Client: The target is a bacterial DUF4258 domain-containing protein: MLDVVFIWNEEPGGNVEHIADNNLYPEDIECAYETALRFGISRSSGRQIFYGQAGDDSEILVVYEELDATTWYVVTAYRVGEEG

The starting nanobody, numbered sequentially along its chain, is: QVQLVESGGGLVQAGGSLRLSCAASGRTSNINAMGWFRQAPGKEREIVGAIARVRGPTYYADSVRGRVTISRDYAQNTVYLQMNSLKPEDTAVYYCAAGNYVEFTPSGLRVEYDYWGQGTQVTVSS

Predicted starting complex, target first:
Amino acid sequence: MLDVVFIWNEEPGGNVEHIADNNLYPEDIECAYETALRFGISRSSGRQIFYGQAGDDSEILVVYEELDATTWYVVTAYRVGEEG
Amino acid sequence: QVQLVESGGGLVQAGGSLRLSCAASGRTSNINAMGWFRQAPGKEREIVGAIARVRGPTYYADSVRGRVTISRDYAQNTVYLQMNSLKPEDTAVYYCAAGNYVEFTPSGLRVEYDYWGQGTQVTVSS
């Protein structure tokens, strides 16, 4: 079993700030990964995606890039069906 | 934009063993699961088993459970099917397949298979 480490950039313009615009935080992404059952490819960007549950049990979609097999960078994330 | 090439097929006596290989090339970052299928003459293609890229269970069909093992080599983008205790009814063309979408279920893996190899013949003589 391979553990995955998420890379978080907390500087302005980084991915922490970006997902915060959707009211999501690193702990939501890591929680969602622990329960993720569906993996696929985004139709719009061709990037890897997974679905999981955030801390409030809402389903989220996470778009990520693999820097290597166990080191992932979150590009964006948002709640499925609730984005306005 | 993914190519799959099977190898390792051939003629083997009943009770013997055979290892099939499936090498993937192209946009392999799009592959989230790979599976092995087989089709005997006059029969429908059936799943043998499947393995996901990231964590999750390996799936095996009941007809082969206990006699086959799927493994992978991350460095070579290669998946293997080790078959033991082969029977004449295992005679078939074996296909490798790969998909972008995978869902883990209590019964195994649900995969949408987008890419298929051309197949390799396995013949088990009695």

All structures and binding outcomes here are computed predictions, not measurements.

The first step is R55F, in CDR2. What happens?

Consultant: It comes out far behind in the prediction. The binder's R55 hydrogen-bonds to the backbone of target Y33 and A36 and rests against Y33. With phenylalanine, no reliable pose emerges, perhaps because a rigid, greasy ring fits poorly here. The starting sequence remains the working design.

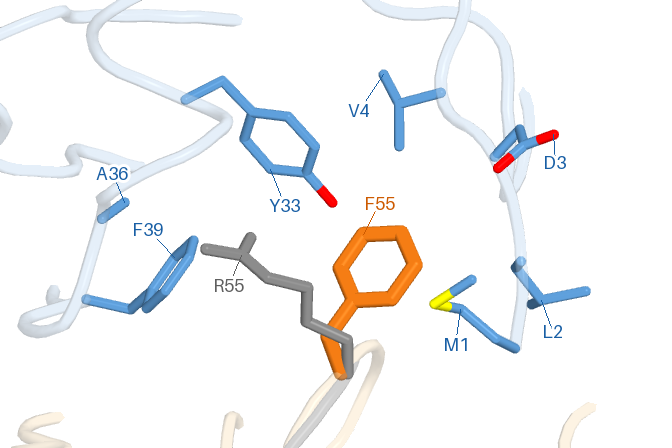
R55F overlaid on the earlier pose near target Y33 and A36, with the old side chain gray, the new one orange and target residues blue. Each close-up shows one of several predicted models, with close polar atoms joined by dashes; the text counts only contacts that most of the models share.

Client: What about S29K in CDR1 together with Y101F in CDR3?

Consultant: Computed binding goes up, and both mutations enter the working design. K29 keeps serine's backbone hydrogen bond to target Q48, and the longer residue also reaches target E66, touching it and hydrogen-bonding to its backbone. F101 lies against target R38, as tyrosine does. The new contacts are at 29, but neither mutation can be credited alone.

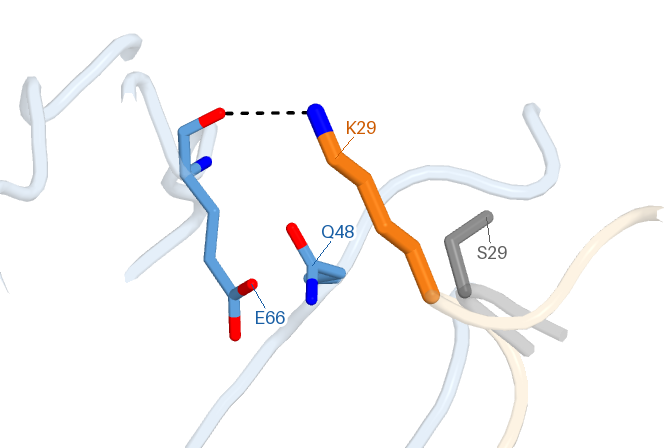
S29K beside target Q48 and E66.

Client: And N30H, in CDR1?

Consultant: A predicted gain, so it stays. Like asparagine, histidine leans on target I41, but it adds a hydrogen bond to the backbone of target G46. A ring that can both pack and hydrogen-bond seems to suit this spot.

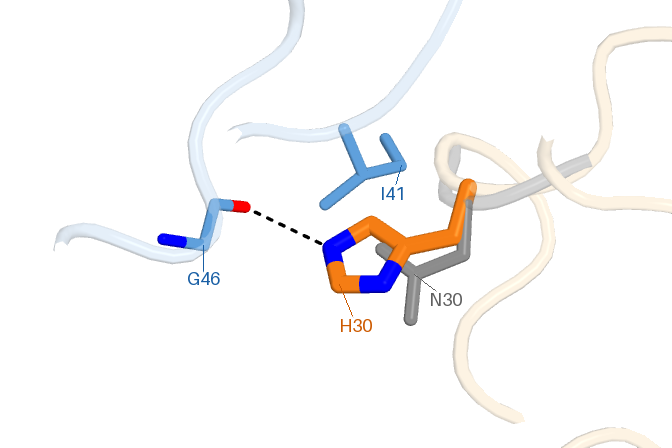
N30H with target I41 and G46.

Client: How does G56F fare in CDR2?

Consultant: It is predicted to bind far more weakly and is dropped. Glycine only grazes target M1. The new ring settles on target L37 and F39, but binder V54 loses target Y33 and W72, and binder F104 loses F39. The ring appears to compete for surface the binder already uses.

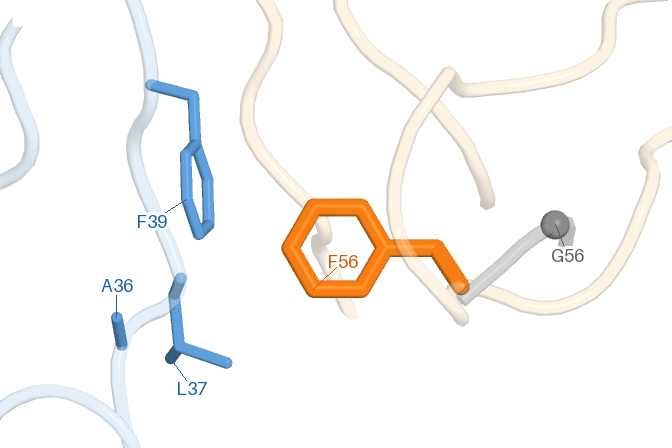
G56F near target L37 and F39, with the old binder overlaid on the new pose.

Client: Next come H30G in CDR1 and E103M in CDR3, together.

Consultant: Computed binding falls sharply, so neither is kept. G30 gives up histidine's bond to target G46 and hardly reaches I41. M103 still touches target R38, but lacks glutamate's complementary charge. Binder F101 also slips off R38, while binder R55 gains a hydrogen bond to the backbone of target E34. Either mutation, or both, could be responsible.

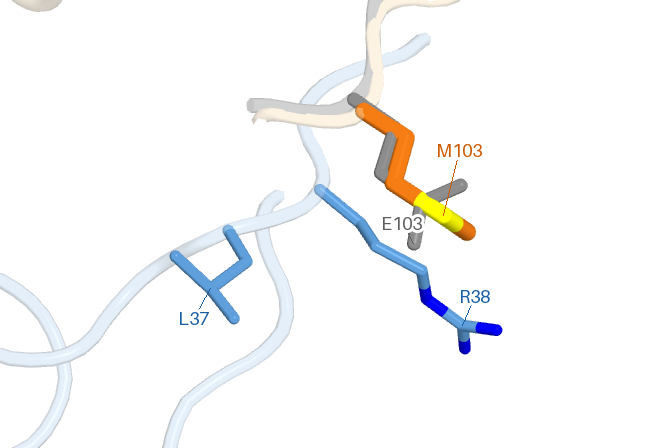
E103M beside target L37 and R38.

Client: What does N32F do in CDR1?

Consultant: It is predicted to improve binding and joins the working design. Asparagine at this point touches only target F39, whereas phenylalanine spans F39, G40, I41 and Q48. Binder N100 also gains a backbone hydrogen bond with I41, and binder F101 picks up target G40 and Y51. Covering this largely nonpolar strand surface probably helps seat CDR3.

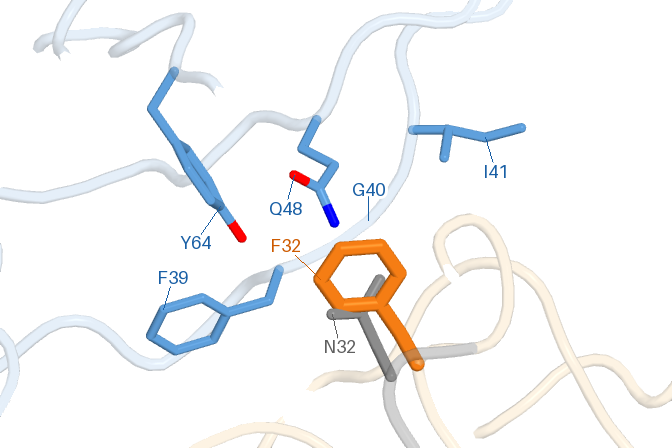
N32F with target F39, G40, I41 and Q48.

Client: And V102P, in CDR3?

Consultant: A large predicted loss, with no dependable pose, so valine stays. V102 rests on target F39 and pairs with it backbone to backbone. Proline has no amide hydrogen to donate and restricts the chain's shape, which likely disrupts that pairing.

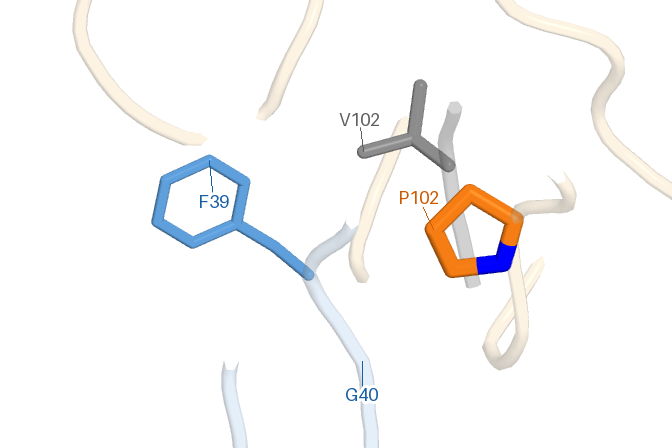
V102P overlaid on the earlier pose beside target F39 and G40.

Client: What about F101V, next door?

Consultant: That comes out well behind in the prediction, by a large margin, and is set aside. The phenylalanine covers target R38, F39, G40 and Y51, while valine merely brushes the first three. Target G40 has no side chain, so it plausibly leaves room that a broad ring fills and valine cannot.

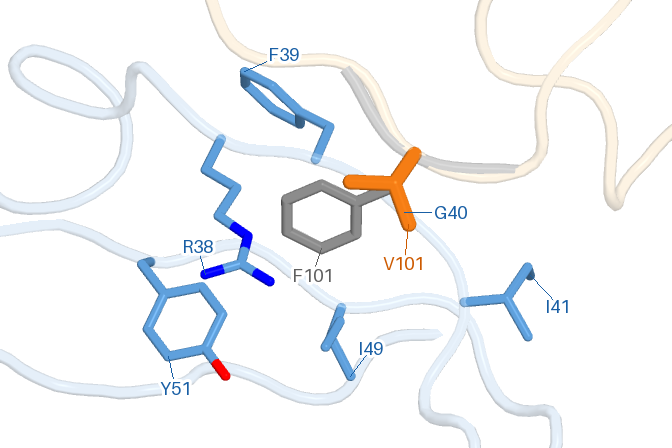
F101V near target R38, F39, G40 and Y51.

Client: And F101R at the same position?

Consultant: It is predicted to impair binding severely, so F101 remains. No convincing pose replaces the ring's contacts with target R38 through G40 and Y51. Arginine has length, but it is flexible and would bring positive charge close to R38, which may make it a poor substitute.

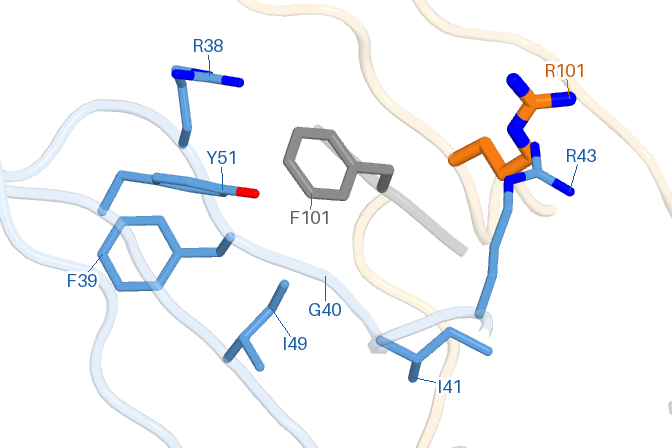
F101R overlaid on the earlier pose near target R38, F39, G40 and Y51.

Client: Back in CDR2, how does R55G do?

Consultant: It comes out ahead in the prediction and is carried forward. Arginine's hydrogen bonds to target Y33 and A36 disappear, and glycine scarcely touches target M1 and L2. However, binder V54 gains a backbone-to-backbone hydrogen bond with L2. Glycine's small size or flexibility may let the loop meet the target's N-terminus. Arginine's contacts are evidently dispensable, so their loss alone would not explain R55F.

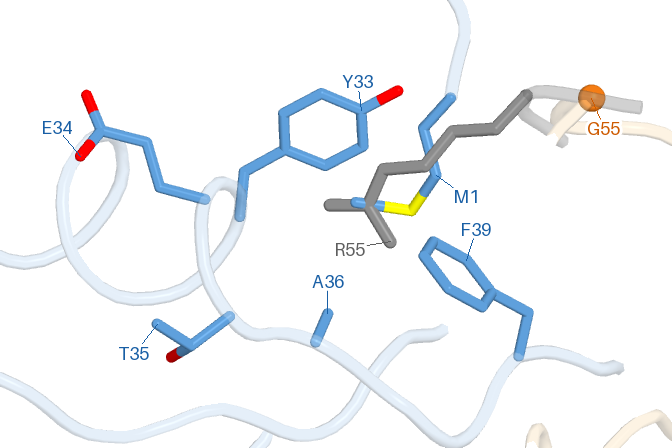
R55G near target M1, Y33 and A36.

Client: What happens with N100L, in CDR3?

Consultant: Computed binding is essentially unchanged, and the working design keeps asparagine. Both residues lie against target I41 and hydrogen-bond with it backbone to backbone. That bond needs no particular side chain, which may explain the tolerance.

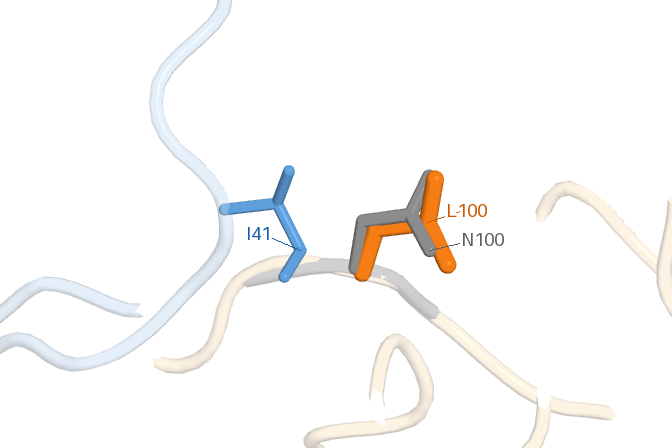
N100L beside target I41.

Client: And V54L, in CDR2?

Consultant: A predicted loss, so it is not adopted. Leucine retains valine's backbone bond with target L2 and its packing on F39 and W72, and adds packing on L2. But binder H30 loses its bond to target G46. The longer side chain may nudge the binder out of position.

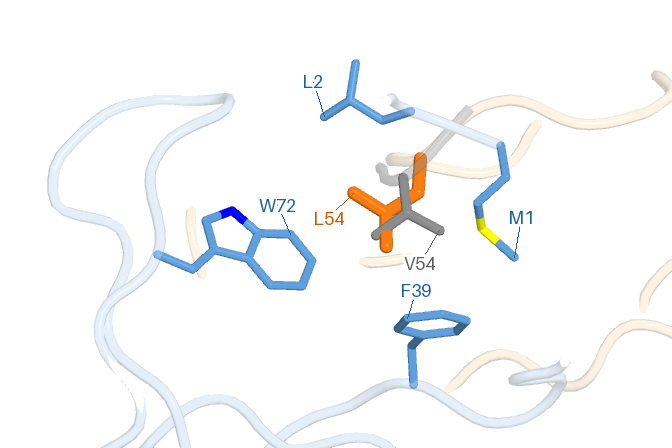
V54L among target L2, F39 and W72.

Client: What about R53K, also in CDR2?

Consultant: Computed binding goes down, and arginine stays. Both residues form a salt bridge with target E66, so the contacts do not explain the difference. Arginine's broader charged group may simply hold the carboxylate better.

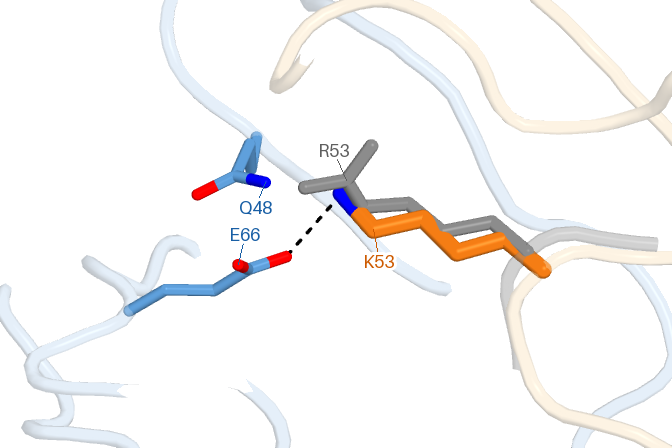
R53K with target Q48 and E66.

Client: How does F101L fare in CDR3?

Consultant: It is predicted to bind much more weakly and is discarded. The working design's F101 lies over target F39 and G40, and leucine yields no trustworthy pose. Taken with valine and arginine, this suggests that the site needs a flat aromatic ring, beyond hydrophobicity or length.

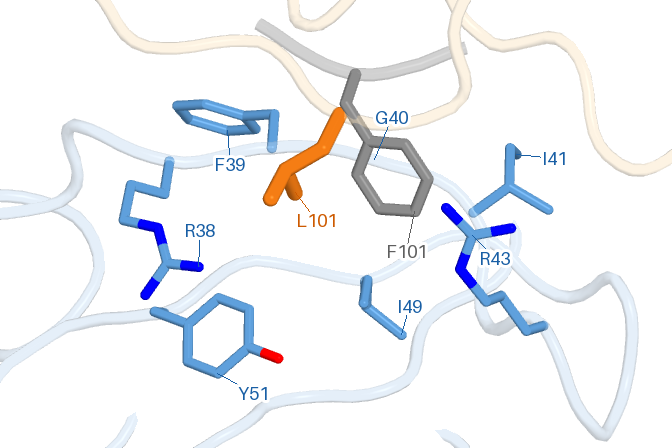
F101L near target F39 and G40.

Client: And F104D, further along that loop?

Consultant: The predicted loss is large, with no reliable pose, so F104 is retained. It packs against target L37 and F39 and forms a backbone hydrogen bond with L37. Aspartate could make that bond in principle, but would put a small, charged group on a greasy patch, the likely problem.

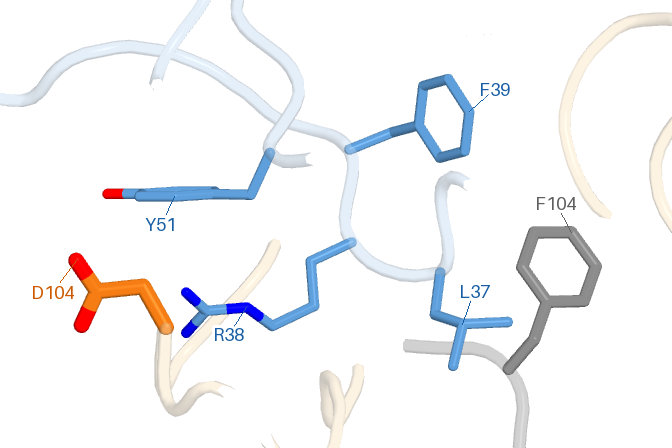
F104D overlaid on the earlier pose near target L37 and F39.

Client: What does G55L do in CDR2?

Consultant: Computed binding drops steeply, so glycine stays. In place of glycine's light touch on target M1 and L2, leucine finds no stable contact. The hydrogen bonds from binder V54 to target L2 and binder H30 to target G46 both vanish. As with phenylalanine, hydrophobic bulk here seems to disturb the fit.

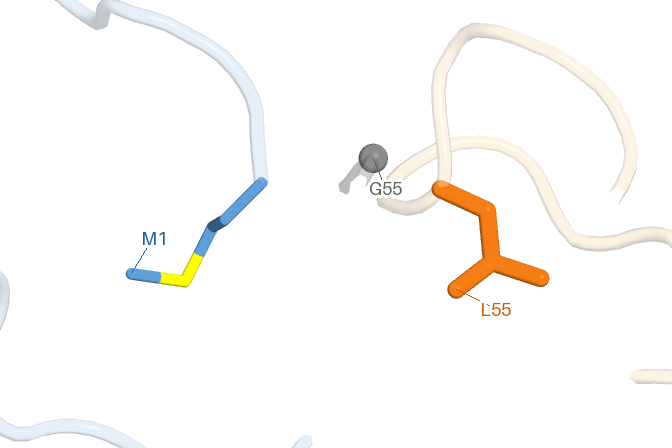
G55L near target M1.

Client: Which design is best overall?

Consultant: The one carrying S29K, N30H, N32F, R55G and Y101F. It is predicted to bind far more tightly than the start, with a confidently modelled interface: QVQLVESGGGLVQAGGSLRLSCAASGRTKHIFAMGWFRQAPGKEREIVGAIARVGGPTYYADSVRGRVTISRDYAQNTVYLQMNSLKPEDTAVYYCAAGNFVEFTPSGLRVEYDYWGQGTQVTVSS

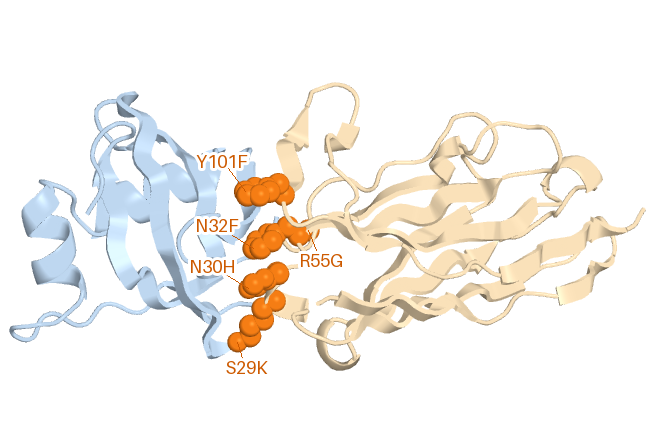
The final complex, with the target pale blue, the binder pale orange and side chains that differ from the start as orange spheres.

Client: So what does this target want from a binder?

Consultant: The predictions favor a CDR3 that runs along the target's L37 to I41 stretch, with backbone hydrogen bonds from binder positions 100, 102 and 104. They favor aromatic rings at binder 32, 101 and 104, covering the surface around target F39 and G40. Position 100 accepts asparagine or leucine.

Around that core, they favor binder H30 against target I41 and G46, R53 paired with target E66, compact V54 against target F39 and W72, and glycine at 55 and 56. Binder K29 and E103 are reasonable to keep, though neither position is changed in isolation.

The choices to avoid, as modelled, are proline at 102, valine, leucine or arginine at 101, aspartate at 104, and bulky hydrophobes at 55 or 56. Even conservative swaps at 53 and 54 carry a predicted cost.